# Fitting a nanobody to a UPF0102 protein

How can a binder grip a surface where greasy side chains lie among amides and positive charges? It must cover the nonpolar groups without stranding polar ones away from water. This was the problem posed by a helix and neighbouring strand of UPF0102 protein COT97_00135 from Candidatus Falkowbacteria. All structures and binding effects described here were computed, not measured.

Target sequence: MSNIKKKIGNWGEENAARFLINRGYAIVQKNYHSRYGEIDIICTKDDELIFVEVKTRRQGGLGSGEESVDYKKRQKIRLTIEDYLQKHETKGFPQFDVIVIELNGVKQKINHYRSVEI

Starting nanobody: QVQLQESGGGLVQAGGSLRLSCAVSGSNFRLEFMDWYRQAPGKQRELVASLFSPGRTLYADSVKGRFTITRDNAKNTVYLQMNSLKPEDTAVYYCHALIDEDGSGEEFYFYWGQGTQVTVSS

This is the structural model for those sequences.
Amino acid sequence: MSNIKKKIGNWGEENAARFLINRGYAIVQKNYHSRYGEIDIICTKDDELIFVEVKTRRQGGLGSGEESVDYKKRQKIRLTIEDYLQKHETKGFPQFDVIVIELNGVKQKINHYRSVEI
Amino acid sequence: QVQLQESGGGLVQAGGSLRLSCAVSGSNFRLEFMDWYRQAPGKQRELVASLFSPGRTLYADSVKGRFTITRDNAKNTVYLQMNSLKPEDTAVYYCHALIDEDGSGEEFYFYWGQGTQVTVSS
């Protein structure tokens, strides 16, 4: 069970990165890890430093395209972003985005939610 | 419904050439970009070439200078011209596309083709 979801999640993250590159984003790093948590994608565009959470789910979930992240996860993300910023001297304004991948048989719907509050 | 159909695979001697096609069919869709991937037996699927909007290309190091990706917008078809083929290029080649399925700019989907076999003999 978990191996199948893990494989699907890996393609979701790759597709999210491909989507961002096509939209003019430059990927800085994927799968950034800290002792507090992890960030799926770190990228830049237009002097912004963007931290992206990729959510993968099956079609039929509540609220297709839901961009929200639960409170506990948001705290881990905030700490991980702060960890990144402390270790890397950046001048862009940090922004948190969510990409939702919905699995629908042979295709994957992708939605990008910009500037999600954390 | 959108469909991706690869063609142009086959058996070729080393040093030869093949041209793969990926045709996208459907109604009122817009093709945003396309990738070619390949998968050799026992290996993970790997990126070969990309054609992004607005026409920017990217190639894996192993194929640079030998492969060329192009797009015919009138036919909604993307081609992979493969020259100077090597036995190491033997794989199933897949197209992978980002599609604006109804042309609205609001709903985007990734699709995989079924794959086409390329076999390069020495």

Numbering runs sequentially along each chain, without an antibody scheme. The nanobody's CDR1 and CDR2 loops and framework faced the target helix, while CDR3 reached both helix and strand. Each variant carried substitutions in the incumbent, the best binder so far, and was compared with it.

## Leu98 to Lys, Glu106 to Leu, Tyr109 to Trp

In CDR3, Leu98 rested on target Phe19, Glu106 had no steady partner, and Tyr109 lay along target Lys107, Gln108 and Lys109. The predicted outcome against the incumbent was a large loss. No reliable placement emerged. Putting a charge beside an aromatic ring on an already positive surface may have contributed.

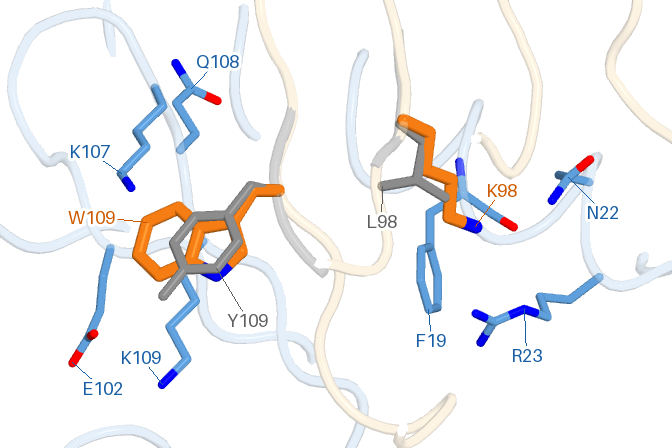
Leu98 to Lys and Tyr109 to Trp, overlaid on the earlier pose near target Phe19 and Lys107 to Lys109, with old side chains gray, new ones orange and target residues blue. These views use one predicted model apiece and draw its polar contacts as dashes; a bond that most other predictions lack is treated as absent in the text.

## Glu32 to Thr, Ser53 to Asn, Phe110 to Val

Glu32 in CDR1 grazed target Asn22 and Arg23, and the CDR2 backbone at Ser53 hydrogen-bonded to that asparagine. Phe110 in CDR3 touched target Asn15, Arg18, Phe19 and Ile110, pairing its backbone with target Gln108. According to the model, binding decreased sharply. The pose became uncertain, perhaps because valine could not fill the ring's space between helix and strand.

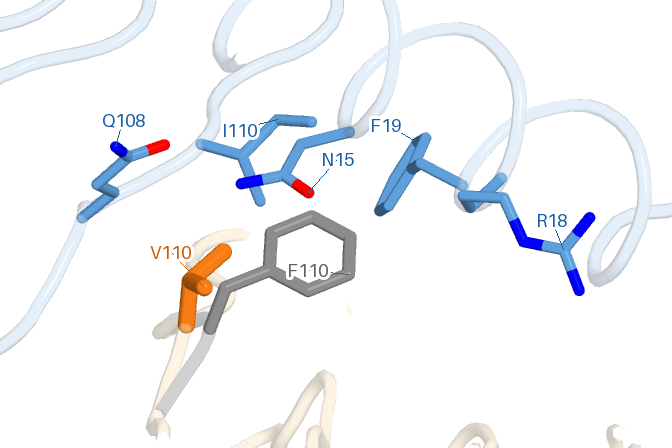
Phe110 to Val, overlaid on the earlier pose among target Asn15, Arg18, Phe19 and Ile110.

## Phe33 to His, Leu98 to Ile, Tyr111 to Gln

Phe33 in CDR1 covered target Arg18 and Asn22, Leu98 met target Phe19, and Tyr111 in CDR3 leaned on target Lys107. These substitutions presumably made the binder far inferior to the incumbent. Its position was unresolved; making two aromatic sites more polar may have weakened packing.

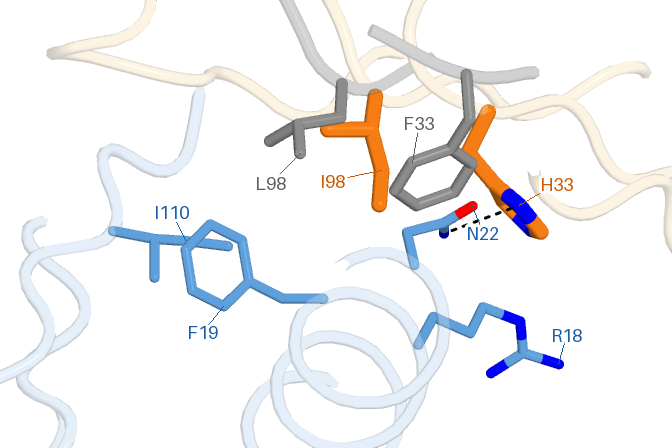
Phe33 to His and Leu98 to Ile near target Arg18, Phe19 and Asn22.

## Phe52 to Asp, Ser53 to Ala

Phe52 in CDR2 sat against target Arg18, Ile21 and Asn22, beside Ser53 and its backbone bond. The model returned severely impaired binding. Neither new residue held a contact, and binder Leu47 and Arg56 lost theirs, although Glu32 gained a hydrogen bond to target Asn22. Despite the nearby arginine, this patch apparently needed nonpolar cover more than a negative charge.

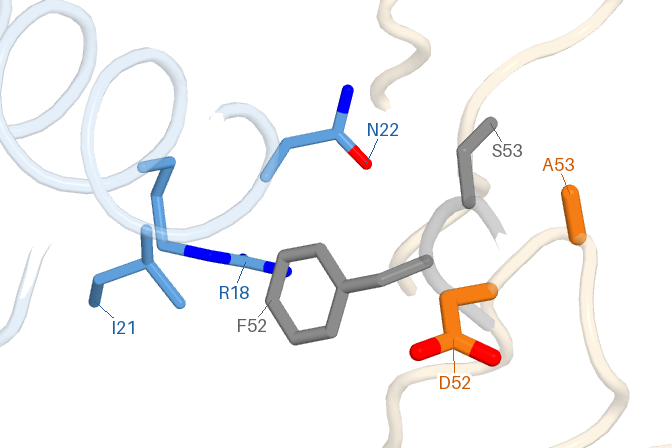
Phe52 to Asp and Ser53 to Ala beside target Arg18, Ile21 and Asn22.

## Phe52 to Tyr, His96 to Asn

Phe52 covered that same patch, while His96 in CDR3 hydrogen-bonded to target Asn15. This variant was predicted to be a much weaker binder than the incumbent. It had no dependable pose. Asparagine might have been too short to replace histidine, but the two effects could not be separated.

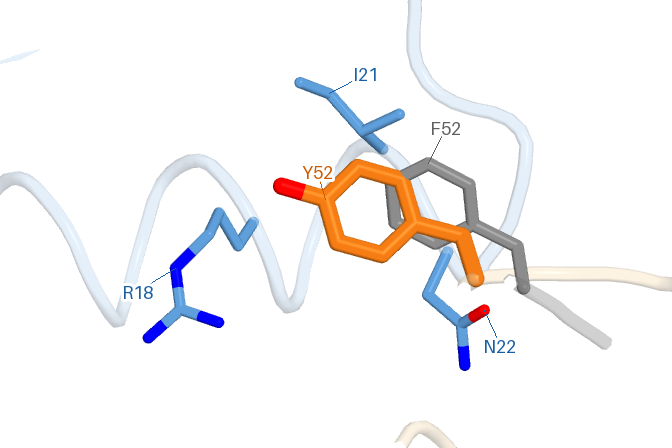
Phe52 to Tyr beside target Arg18, Ile21 and Asn22.

## Glu107 to Tyr, Tyr109 to Leu

Glu107 in CDR3 formed a salt bridge with target Lys109, and Tyr109 lay along the target strand. The computed result was a heavy loss, with no convincing arrangement of the complex. Removing both a complementary charge and a flat surface for the lysine chains plausibly loosened the loop.

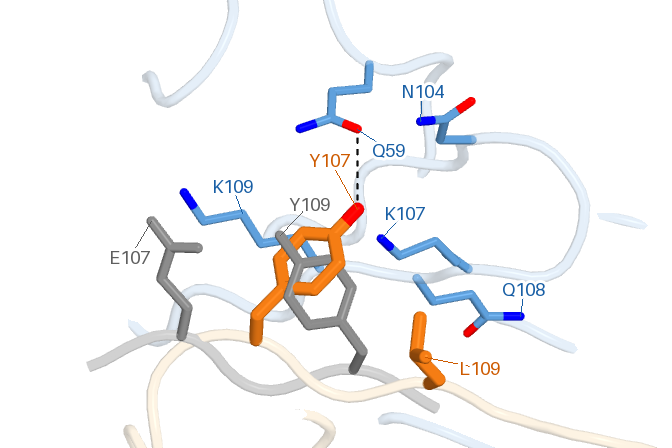
Glu107 to Tyr and Tyr109 to Leu near target Lys107, Gln108 and Lys109.

## Phe52 to Tyr, Ser53 to Glu, Phe110 to Gly

Phe52 and Ser53 met the helix around target Asn22, while Phe110 bridged helix and strand. In the model, these substitutions greatly reduced binding, and the binder could not be placed reliably. Glycine was a likely contributor, since it removes the whole side chain and makes the backbone more flexible.

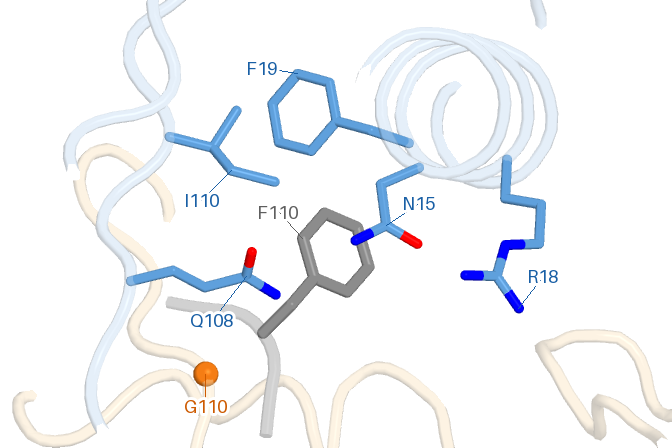
Phe110 to Gly amid target Asn15, Arg18, Phe19 and Ile110.

## Phe108 to Tyr, Tyr109 to Ile

Phe108 in CDR3 touched target Phe19 and Arg23 and paired its backbone with target Ile110; Tyr109 followed the strand. The pair presumably left the binder inferior to the incumbent. Tyr108 kept its contacts and added a hydrogen bond to target Arg23, while Ile109 still met both lysines but lost target Gln108. The extra bond evidently did not guarantee a better interface.

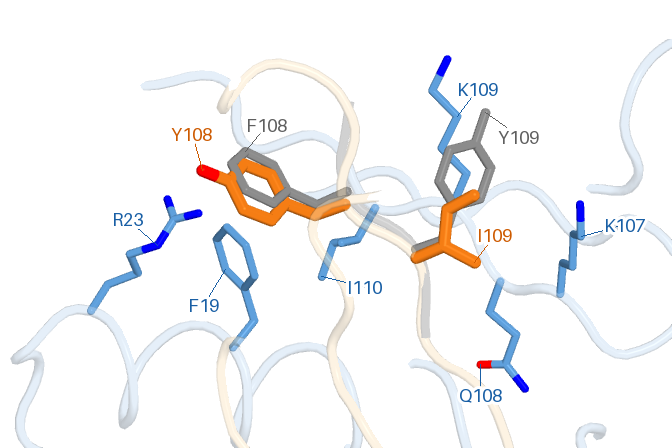
Phe108 to Tyr and Tyr109 to Ile near target Phe19, Arg23 and Lys107 to Ile110.

## Phe52 to Tyr, Phe108 to Ile

Phe52 lay on target Arg18, Ile21 and Asn22, and Phe108 on target Phe19 and Arg23. The model indicated improved binding, and this variant became the incumbent.

Ile108 kept the backbone pairing and target Phe19, exchanging target Arg23 for Ile110, a more nonpolar neighbour that may have suited it. Tyr52 retained target Arg18 and Ile21. Elsewhere, binder Glu32 and Tyr37 gained hydrogen bonds to target Asn22 and Asn15, and Gln44 reached target Lys7, while Arg45, Leu47 and Ser50 lost contacts. Tyr52's presence here suggested that its companions explained its earlier losses.

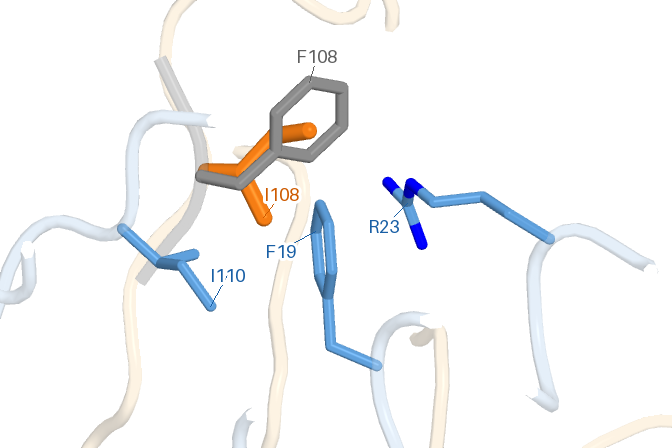
Phe108 to Ile beside target Phe19, Arg23 and Ile110.

## Leu98 to Tyr, Tyr109 to Ala

Leu98 now only brushed target Phe19, Arg23 and Ile110, while Tyr109 still lined the strand. The variant was expected to bind far more weakly than the incumbent. No settled pose was found. Tyrosine may have crowded position 98, and alanine offered the target lysines little surface.

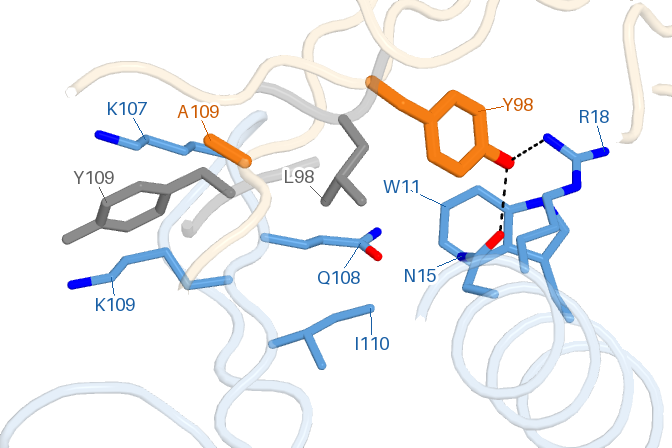
Leu98 to Tyr and Tyr109 to Ala, with target Trp11, Asn15, Arg18 and Lys107 to Ile110.

## Leu58 to Met, Phe110 to Glu

Leu58 in CDR2 skimmed target Arg18, and Phe110 nestled against target Trp11, Asn15 and Ile110. The predicted outcome was a steep loss, with the pose left in doubt. Burying a carboxylate between tryptophan and isoleucine would probably cost more hydration than it could repay.

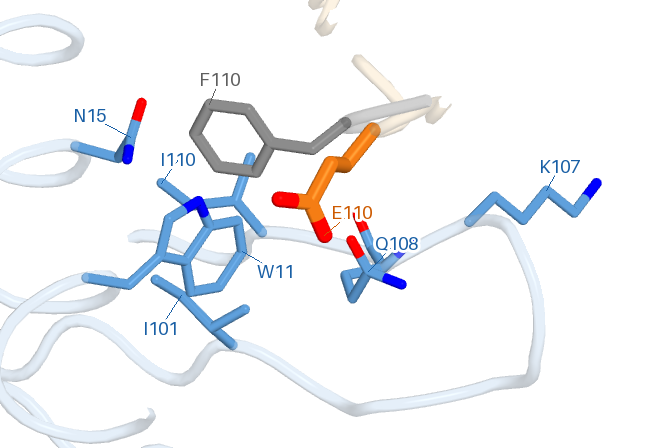
Phe110 to Glu, overlaid on the earlier pose near target Trp11, Asn15 and Ile110.

## Tyr52 to Leu, Leu58 to Phe

Tyr52 touched target Arg18 and Ile21, and Leu58 made only glancing contact with that arginine. According to the model, binding increased, and both substitutions were carried forward.

Leu52 kept the same partners, whereas Phe58 had no steady one. Binder Leu47 regained target Arg18, Leu98 regained target Phe19, and the Ser53 backbone bonded to target Asn22. The smaller leucine may have let the surfaces settle together, though neither substitution was tested alone.

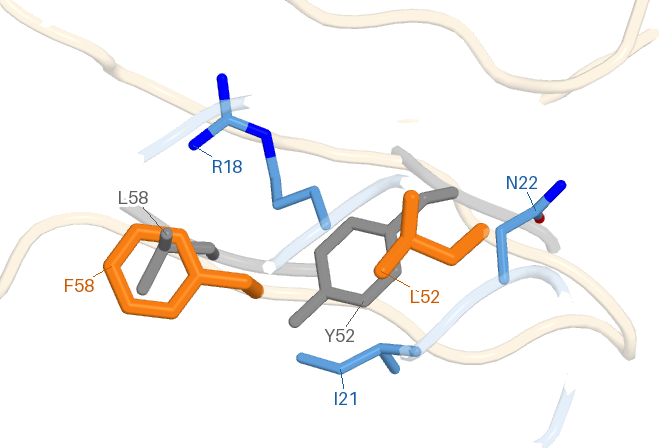
Tyr52 to Leu and Leu58 to Phe near target Arg18, Ile21 and Asn22.

## Leu98 to Gln, Tyr109 to Asn, Phe110 to Leu

Leu98 met target Phe19, Tyr109 lined the strand, and Phe110 touched target Trp11, Asn15, Gln108 and Ile110. The substitutions presumably made the binder greatly inferior. It found no trustworthy position, possibly because two amides and a smaller hydrophobe stripped away too much of CDR3's packing surface.

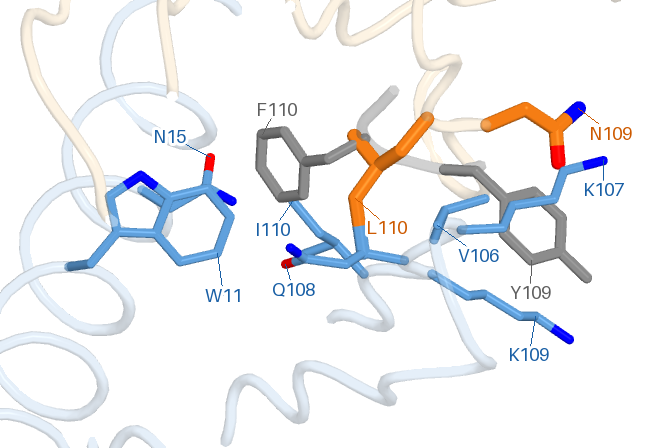
Tyr109 to Asn and Phe110 to Leu near target Trp11, Asn15 and Lys107 to Ile110.

## Tyr109 to Ser, Tyr111 to Gly

Both tyrosines lay against target Lys107; Tyr111 also hydrogen-bonded to it, and Tyr109 extended to target Gln108 and Lys109. The model reported badly impaired binding and an uncertain pose. Lysine has a long hydrocarbon stem beneath its charge, and losing both rings probably left that stem uncovered.

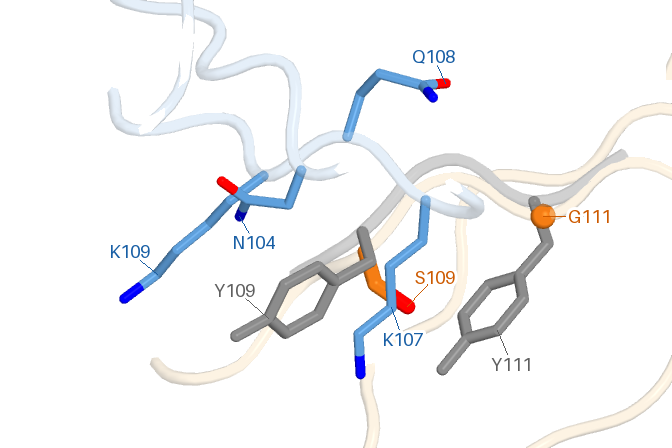
Tyr109 to Ser and Tyr111 to Gly, overlaid on the earlier pose along target Lys107 to Lys109.

## Leu98 to Val, Ile108 to Phe

Leu98 rested on target Phe19, while Ile108 held target Ile110 through packing and backbone pairing. This variant was modelled as a far weaker binder than the incumbent, without a credible placement. Phe108 had been compatible with the starting pose, so suspicion fell on valine's shorter reach or on the combination.

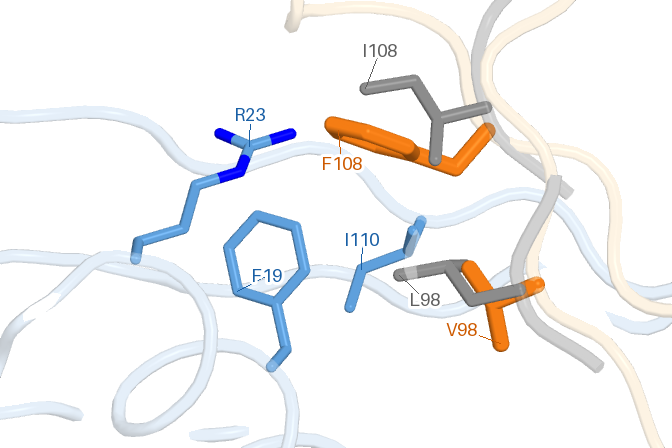
Leu98 to Val and Ile108 to Phe, overlaid on the earlier pose near target Phe19, Arg23 and Ile110.

## Glu101 to Trp, Tyr109 to Asp

Glu101 in CDR3 formed a salt bridge with target Lys107, which Tyr109 also touched. The computed outcome was a major loss, and no clear binding geometry remained. The acid and the ring seemed not to be interchangeable, even though the loop's net charge was preserved.

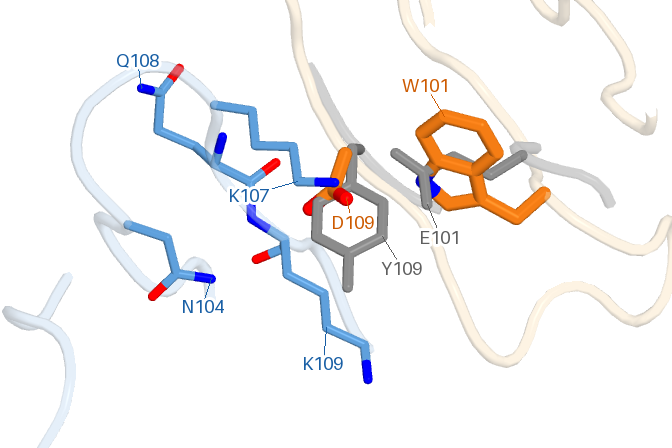
Glu101 to Trp and Tyr109 to Asp, overlaid on the earlier pose near target Lys107 to Lys109.

## Leu31 to Ile, Pro54 to Asn, Tyr111 to Phe

Leu31 in CDR1 and Pro54 in CDR2 had no lasting target contacts, while Tyr111 both touched and hydrogen-bonded to target Lys107. The model predicted increased binding, making this the new incumbent.

Asn54 hydrogen-bonded to the backbone of target Ile21 and, through its own backbone, to target Asn22. Unlike proline, asparagine has hydrogen-bond donors, which may explain the gain. Phe111 kept the packing without the hydrogen bond, and Ile31 stayed uninvolved. Binder Ser50 engaged target Arg18, Phe33 traded target Asn22 for Phe19, and Trp112 left target Trp11.

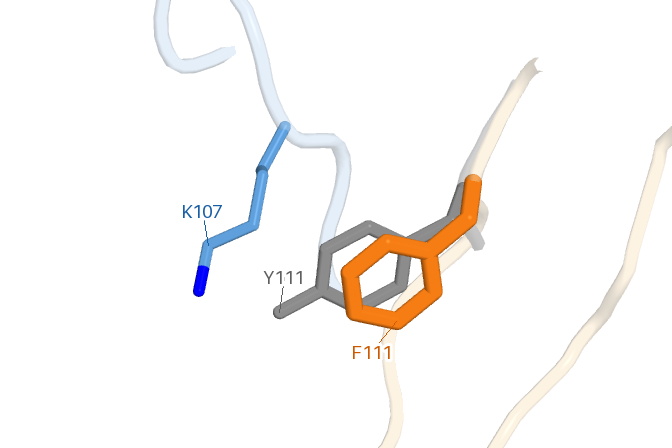
Tyr111 to Phe against target Lys107.

## Ser50 to Val, Phe111 to Tyr

Ser50 in CDR2 touched and hydrogen-bonded to target Arg18, and Phe111 leaned on target Lys107. The pair presumably made the binder far inferior to the incumbent. Val50 touched the arginine without bonding, and Tyr111 only kept the packing. Binder Leu52 lost target Arg18 and Ile21, although Trp112 gained contacts. Since earlier incumbents had tolerated Tyr111, the branched valine was the likelier culprit, perhaps by displacing CDR2.

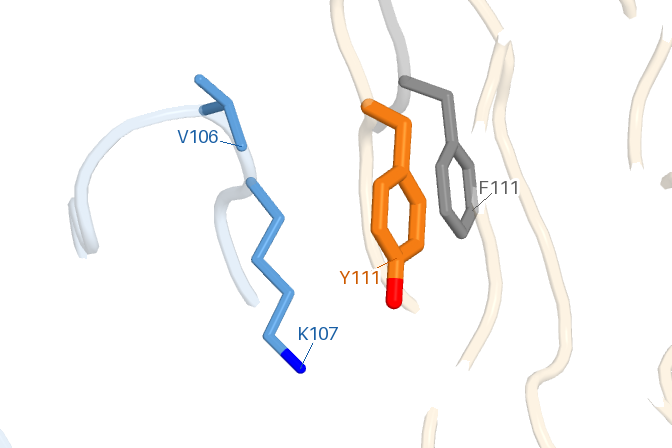
Phe111 to Tyr near target Val106 and Lys107.

## Leu52 to Ile, Glu101 to Gln

Leu52 covered target Arg18, Ile21 and Asn22, and Glu101 paired with target Lys107. The model gave strongly impaired binding. Ile52 lost target Arg18, neutral Gln101 scarcely reached the lysine, and binder Asn54 lost its bond to target Ile21. His96 and Trp112 gained contacts with target Trp11, apparently too little to offset altered branching and a missing salt bridge.

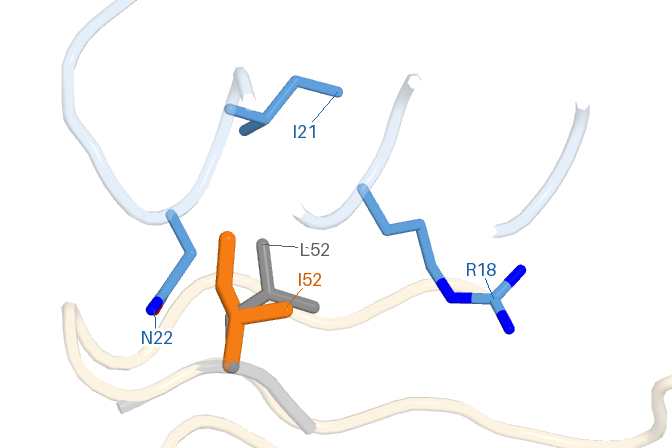
Leu52 to Ile beside target Arg18, Ile21 and Asn22.

## What this target asks of a binder

The best design carried Ile31, Leu52, Asn54, Phe58, Ile108 and Phe111. It was predicted to bind far better than the start, with a confidently modelled interface.

Final nanobody: QVQLQESGGGLVQAGGSLRLSCAVSGSNFRIEFMDWYRQAPGKQRELVASLLSNGRTFYADSVKGRFTITRDNAKNTVYLQMNSLKPEDTAVYYCHALIDEDGSGEEIYFFWGQGTQVTVSS

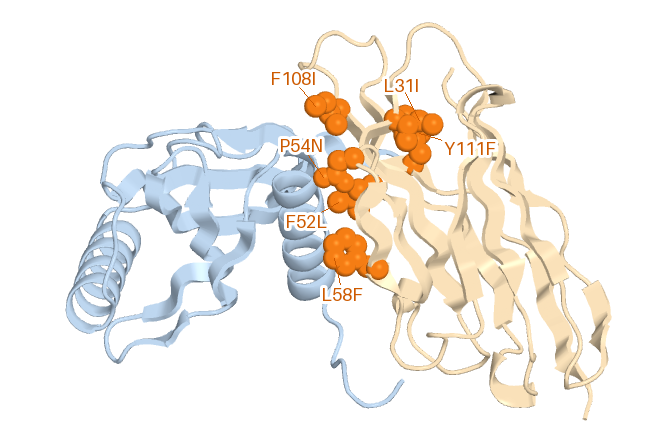
The final complex, with the target pale blue, the binder pale orange and side chains differing from the start as orange spheres.

Along the strand, the predictions favored backbone pairing from binder positions 108 and 110, with isoleucine against target Ile110 and phenylalanine reaching target Trp11 and Asn15. The target lysines suited acids at binder positions 101 and 107 for their charges, and rings at 109 and 111 for their stems.

Along the helix, the predictions favored Phe33 and Leu98 over target Phe19, Leu52 and Phe58 over target Arg18 and Ile21, Asp35 and a small Ser50 for that arginine, and hydrogen bonds from Glu32, Ser53 and Asn54 around target Asn22.

Every variant that replaced Leu98, Tyr109 or Phe110 fared worse, as did those removing either salt bridge to the lysines or placing aspartate at 52. Because substitutions always came in groups, these warnings remained inferences, but the predictions favored keeping the CDR3 packing and charges while refining the edges of the interface.